Editing a minibinder against a Paenibacillus DinB family protein

Target, a DinB family protein from Paenibacillus (possibly one domain of it): MTTQAAKNELLNQFREWTSYVRDLESLDWTKPLNEGKWSVHGLVSHLMMWDKYFWERAIQPISQDQPLSLQELDFDEFNREAVEFGHSKSKSELIELAVYYRRLILEAIEGMDEAKLNQTYGEFTIESYLRDFIWHDQHHRSQIEERKAYLV

Starting binder, 91 residues: NSSSKVEELKLYAKERAKKIKNEKVRKRIFEALDKFFSKRNLEDLLDERVFEYFIYLIDRFFDNLIFKGEKNVTKYAVLYIFLKIFMIISQ

Structure prediction before any mutation:
Amino acid sequence: MTTQAAKNELLNQFREWTSYVRDLESLDWTKPLNEGKWSVHGLVSHLMMWDKYFWERAIQPISQDQPLSLQELDFDEFNREAVEFGHSKSKSELIELAVYYRRLILEAIEGMDEAKLNQTYGEFTIESYLRDFIWHDQHHRSQIEERKAYLV
Amino acid sequence: NSSSKVEELKLYAKERAKKIKNEKVRKRIFEALDKFFSKRNLEDLLDERVFEYFIYLIDRFFDNLIFKGEKNVTKYAVLYIFLKIFMIISQ
Repeated sequence: MTTQAAKNELLNQFREWTSYVRDLESLDWTKPLNEGKWSVHGLVSHLMMWDKYFWERAIQPISQDQPLSLQELDFDEFNREAVEFGHSKSKSELIELAVYYRRLILEAIEGMDEAKLNQTYGEFTIESYLRDFIWHDQHHRSQIEERKAYLV
Repeated sequence: NSSSKVEELKLYAKERAKKIKNEKVRKRIFEALDKFFSKRNLEDLLDERVFEYFIYLIDRFFDNLIFKGEKNVTKYAVLYIFLKIFMIISQ
């Protein structure tokens, strides 16, 4: 089995979010998806802000052979701040940011060889990072798809 | 019968943690688990897919701990698992 084929498949799946988020443009982004849940606006900002965090503190440093700077966070507060940040942005601006940070990560990983893809960085590899974030994308996409009729 | 998916997950993680031989590592893991499971809204977020993914993350953490040796665990390793869980469980 070639690990380049696995890398390409994971990168294709990870890239799908950029097309998906653009396809959301026509929906109502302001309604909560369900009682006590975020809106589409909040979810997109949430995913974008985690992409920005991992870009700055893990993926970009890895691509430059620099140490990671992941931090101990209050995760509930990070998520609340991410949603609040999104409210300062228009739908169009938020789509651009989401695509921008996702593409930075994609381009950096595309440039990594198999040795770097399999190297352990603390508790993750690039492969496990991609698999986890693809799962995370799919989790939130299913929340949106379940409610899509109510967002038109 | 008082079991819920949250109680099942908590018990599963704690049973894995009990097998950690290093007392400092075991205590740190139990403290992190207790802090994580004190959140009230977790019941509202667990469906079968999320539950299965949490089991996978727990297994991956403890399997890696065994592979790398317990003395190599840092405080960030435990928090990294729960960082991923919080990223996955949006509100």

The site on the target is a largely aromatic patch (W50, F54, F75, F124, F133, W135) bordered by histidines H46, H136 and H139, acidic E72, D76, E123 and D132, and the loop carrying W38. The binder starts with helix 4 lying across this patch and helix 3 against target D132 and W135. Every structure and outcome here is computed, not measured at the bench. Edits are always to the binder, and each trial is compared with the reference, meaning the best design so far.

1. L45V, A77D and L79H together leave the score about level, so the starting design remains the reference. On helix 4, H79 hydrogen-bonds to the backbone of target Q71 and L73, where leucine only rested against target E72. D77 swaps packing on target E123 for a hydrogen bond to its backbone, and loop position 45 still grazes target K37. Extra hydrogen bonds need not pay off, perhaps because polar groups must shed water to make them.

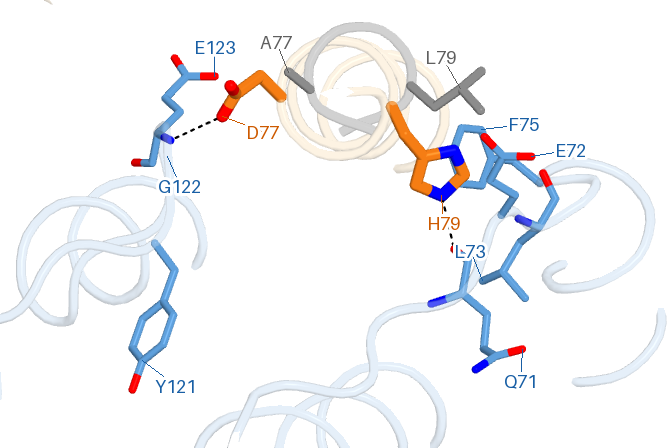
L79H and A77D near target Q71, E72, L73, F75 and E123, with old side chains gray, new ones orange and target residues blue. Dashes in these pictures mark polar contacts in a single prediction; the text follows the consensus of the predictions, so the two can differ.

2. The predicted effect of R49P, M87R and S90R is negative. M87, on helix 4, lies against target W50, F54 and F133, and its backbone hydrogen-bonds to target H46 and H136. Arginine loses those bonds and the F54 contact, and probably suits this aromatic pocket poorly. P49 mostly lets go of target W135 and could disturb helix 3, while R90 meets target W38 as serine did. No edit can be singled out.

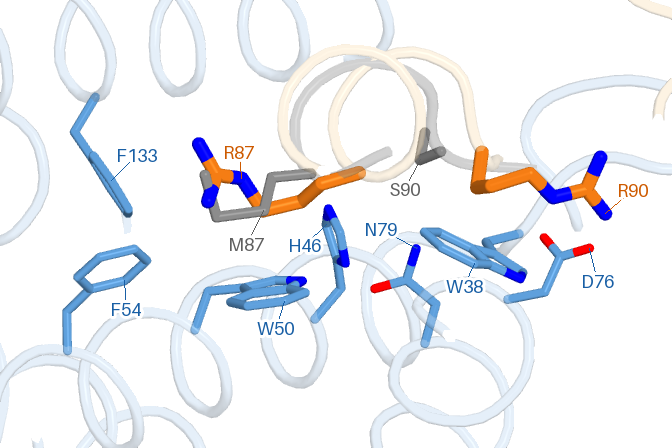
M87R and S90R with target W38, H46, W50, F54 and F133.

3. With R60K, K68I, A77Q and L79Y, the design is inferior by the score. K60 preserves helix 3's salt bridge to target D132, but I68, Q77 and Y79 find no lasting partner. The likelier cost is on helix 4, where A77 and L79 had packed against target E123 and E72.

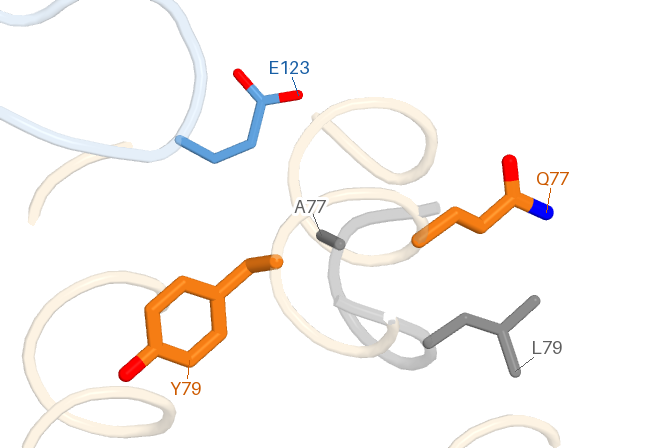
L79Y and A77Q near target E123, with the old binder overlaid on the new pose.

4. A77D, L83M and F86A, all on helix 4, are expected to enhance affinity, and this becomes the reference. M83 covers target W50, F54 and F75 as leucine did, with a more flexible chain. A86 gives up target D76, keeps F75 and gains a backbone hydrogen bond to target N79. D77 bonds to the backbone of target E123, despite their like charges. Binder Y80 also gains a hydrogen bond to target D132, and binder L79 reaches target Q71 and F75. Less bulk at 86 may let the helix settle better, but the credit is shared.

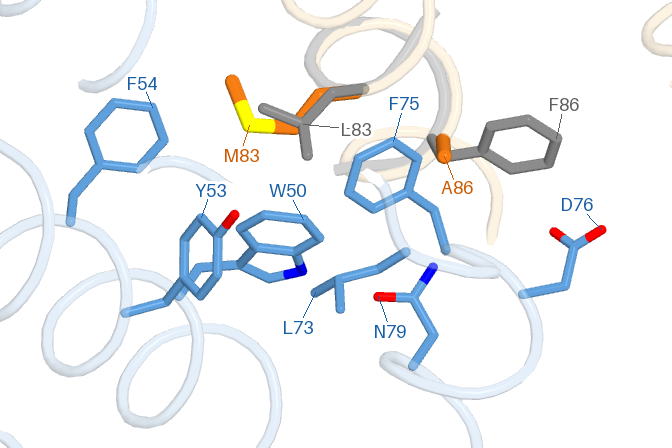
L83M and F86A among target W50, F54, F75, D76 and N79.

5. L57K, R60Q, F61N and N64Q, all on helix 3, have a strongly negative predicted effect. Q60 loses the salt bridge to target D132, and although K57 forms one, it does not rescue the design. Q64 drops the hydrogen bond to target E123, which position 61 still only brushes. Replacing two hydrophobic residues might also weaken the binder's own fold.

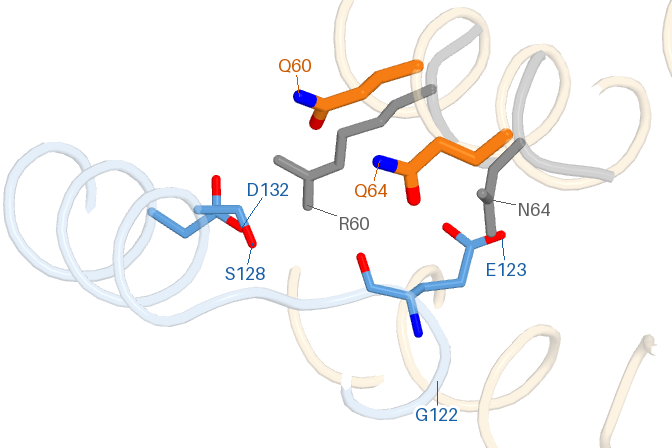
N64Q and R60Q with target G122, E123, S128 and D132.

6. Q91S makes no real difference to the score and is not kept. The binder's last residue shifts its contact from target W38 to K37, while binder S90 pairs with the backbone of W38. This end seems able to rearrange at little cost.

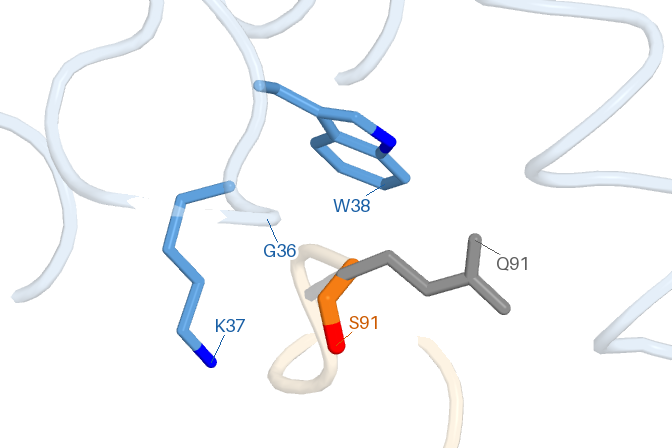
Q91S beside target G36, K37 and W38.

7. K39R, R40K, R49F and Q91H are expected to reduce affinity. The loop's salt bridge to target D76 simply passes from position 40 to 39. H91 gains hydrogen bonds to target Q143 and the W38 backbone, but F49 hardly reaches target W135, which arginine packed against. Binder Y53, D77 and I88 lose packing on target D132, E123 and H139 respectively, which may outweigh the gains at the edge.

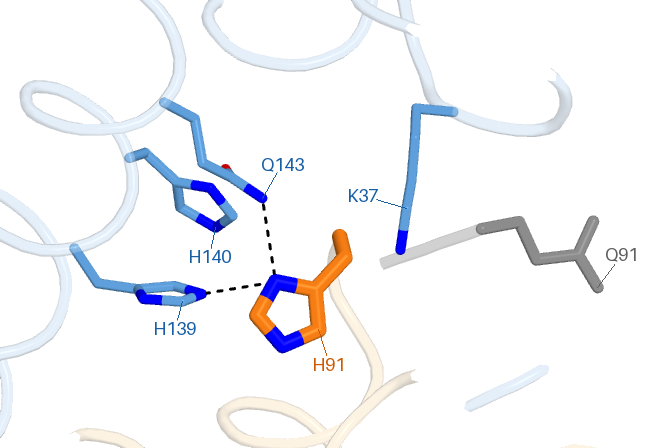
Q91H near target K37, H139, H140 and Q143, with the old binder overlaid on the new pose.

8. The predicted effect of I89F is neutral, and the reference stands. Isoleucine, just past helix 4, only skims target W38 and N79, and phenylalanine makes no stable contact. A larger hydrophobic group presumably has nothing to cover here.

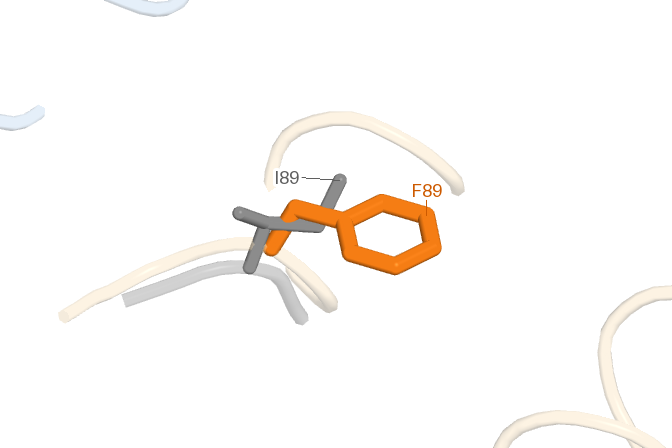
I89F, with no target residue close enough to draw.

9. Y53K, Y80N and I88L give a design that is inferior by the score, and the pose shifts. Y80, on helix 4, had packed against target F54, E123 and F124 and hydrogen-bonded to target D132; the small, polar asparagine keeps only glancing contacts. K53 forms a salt bridge with target D132, and both it and L88 still meet target W135. Losing the ring at 80 is the most plausible cause, though it is not tested alone.

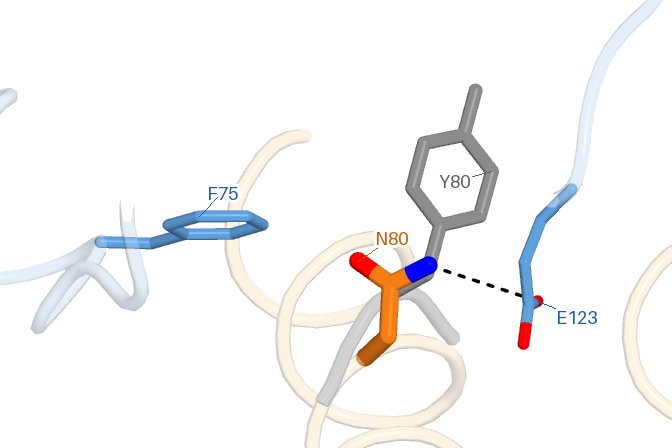
Y80N near target F75 and E123, with the old binder overlaid on the new pose.

10. Y53V, M87H and I89A are expected to reduce affinity sharply. The complex can no longer be modelled with confidence, so there are no new contacts to read. Valine cannot make Y53's hydrogen bond to target D132, and histidine is stiffer and more polar than the methionine it replaces against target W50 and F133. Both are likelier culprits than the peripheral position 89.

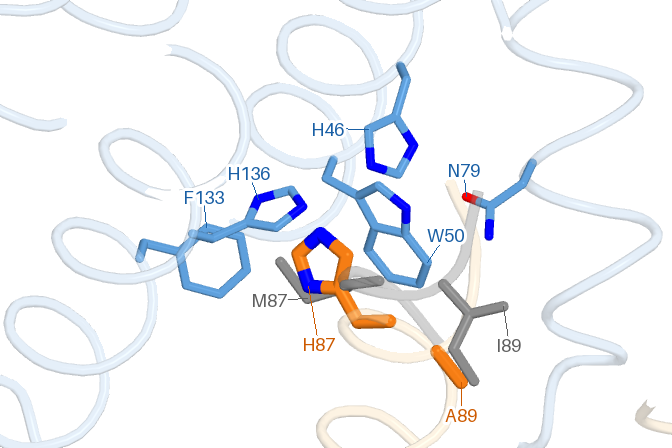
M87H and I89A with target H46, W50, N79, F133 and H136.

11. R60H alone is inferior by the score. Histidine, shorter and mostly uncharged, loses the salt bridge to target D132 and only grazes target E123, and binder Y53 stops packing on D132. A new bridge from binder K39 to target D74 does not compensate. This suggests that 60 needs a long, positive side chain.

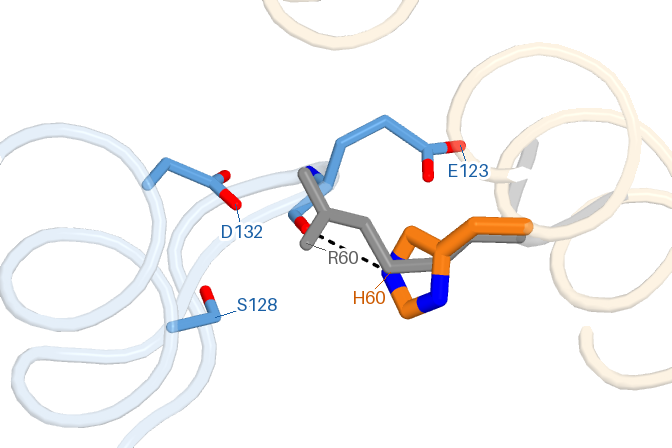
R60H near target E123, S128 and D132.

12. For D44F, L79K, A86S and I88R, the predicted effect is strongly negative. L79 had packed against target L70, Q71, E72 and F75, whereas lysine scarcely meets the last two. R88 stays on target W135 but brings a charge beside target H136 and H139. S86 keeps alanine's contacts, and F44 finds no partner in the target. Binder Y80 loses its hydrogen bond to target D132 as binder K84 gains a salt bridge there. The lost packing at 79 and the charge at 88 are both plausible costs.

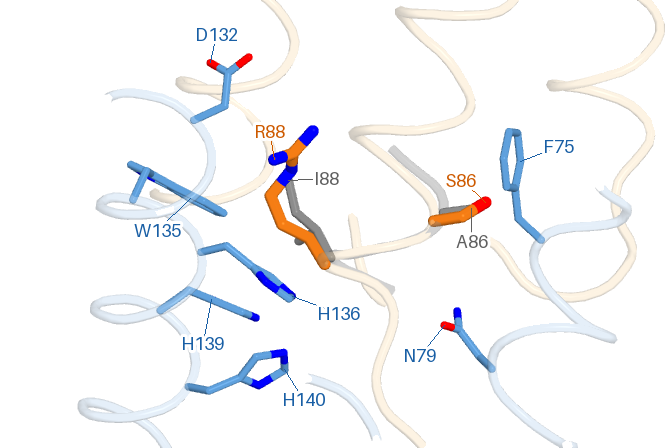
I88R and A86S with target F75, N79, W135, H136 and H139.

13. I20L, L79H, F82L and I88N make a design that is superior by the score, and all four carry forward. H79 again hydrogen-bonds to the backbone of target Q71 and L73. L82 packs against target F75, which phenylalanine only brushed, and binder F36 joins it. N88 keeps target W135 and H139 and adds a backbone hydrogen bond to H139, while L20 is away from the interface. Better coverage of F75 may outweigh binder Y80's lost bond to target D132. L79H was also in the level trial 1, so it cannot simply take the credit.

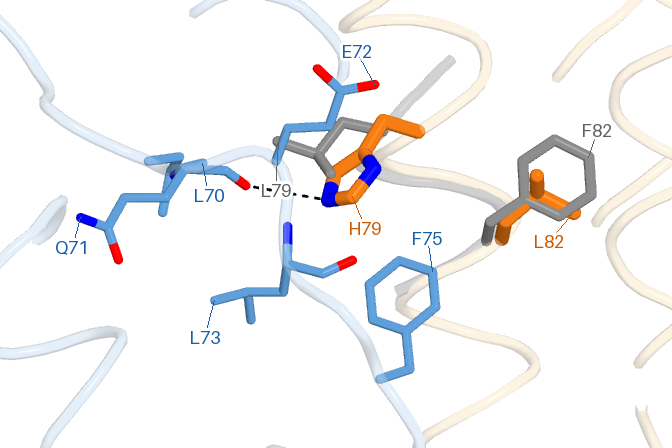
L79H and F82L with target L70, Q71, E72, L73 and F75.

14. K84L is expected to enhance affinity and joins the reference. Both side chains pack against target D132 from helix 4, so the contacts alone do not explain the gain. Lysine makes no salt bridge in the previous reference, and leucine may spare the cost of burying a charge near target F54 and F133.

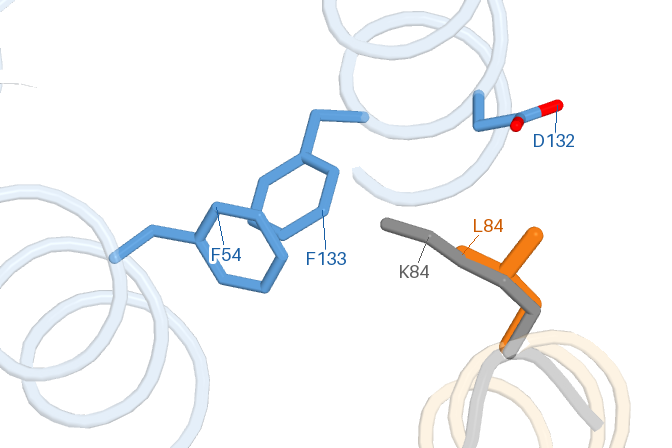
K84L with target F54, D132 and F133.

15. L11K, S38E and Q91S leave predicted affinity essentially unchanged and are dropped. Positions 11 and 38 have no lasting target contact before or after. S91 loosens its hold on target W38, and binder S90 loses a hydrogen bond to target Q143, while binder D44 gains a salt bridge to target K37. As in trial 6, these peripheral contacts look interchangeable.

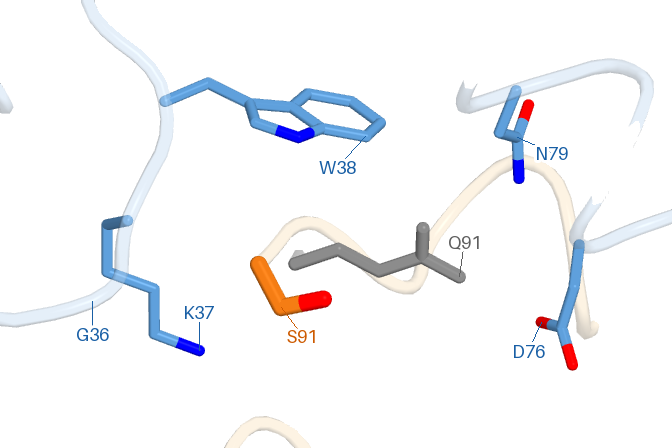
Q91S near target G36, K37 and W38.

16. With R49K, L57D, Y76K and D77Y, the design is far inferior by the score. D57, on helix 3, puts a negative charge near target D132, a probable repulsion. Y77 still packs on target E123, and positions 49 and 76 remain marginal contacts. Elsewhere, binder F36, K75 and A86 lose contacts with target F75, E72 and N79 respectively, so the damage may be spread widely.

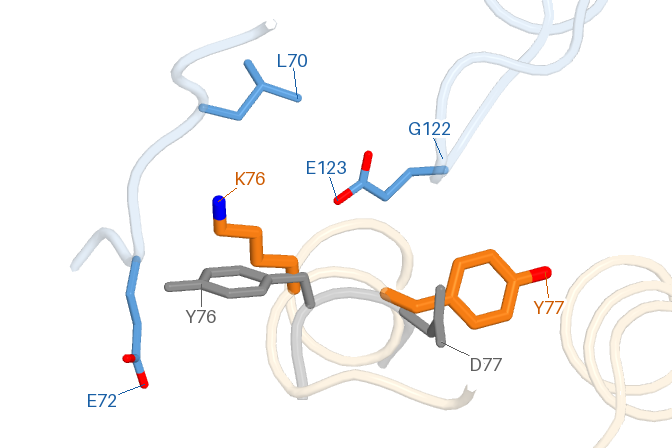
D77Y and Y76K with target L70, E72, G122 and E123.

The best design overall comes from trial 14 and carries I20L, A77D, L79H, F82L, L83M, K84L, F86A and I88N. It is far superior to the start by the score, with a confidently predicted interface.

Final binder: NSSSKVEELKLYAKERAKKLKNEKVRKRIFEALDKFFSKRNLEDLLDERVFEYFIYLIDRFFDNLIFKGEKNVTKYDVHYILMLIAMNISQ

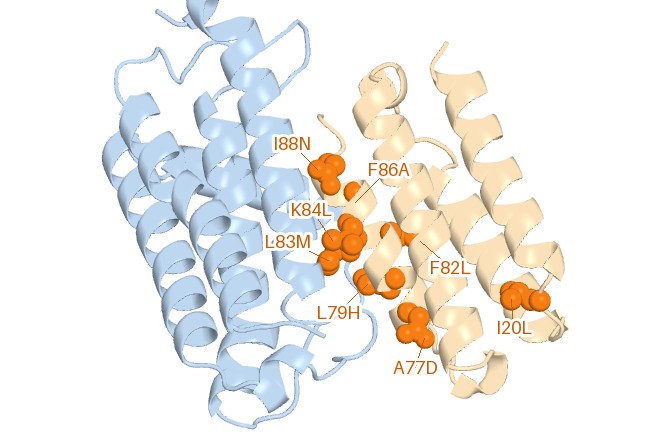
The final complex, with the target pale blue, the binder pale orange and side chains that differ from the start as orange spheres.

The predictions favor a binder whose helix 4 covers the target's aromatic patch with uncharged side chains: a ring at 80 against target F54 and F124, methionines at 83 and 87 against target W50, leucine at 82 and a small residue at 86 against target F75, and leucine rather than lysine at 84. At the margins they accept neutral polar groups, with binder H79 bonding to the target's 71–73 backbone and binder N88 lying against target W135 and H139. On helix 3 they favor Y53 and R60 holding target D132. Only the preferences at 60 and 84 rest on single edits; the others are inferred from combinations.

The predictions argue against shrinking binder Y80, introducing charge at 79, 87 or 88, breaking the salt bridge from 60, or placing an acid near target D132. Binder positions 89 and 91 appear tolerant, with little to gain from the edits tried.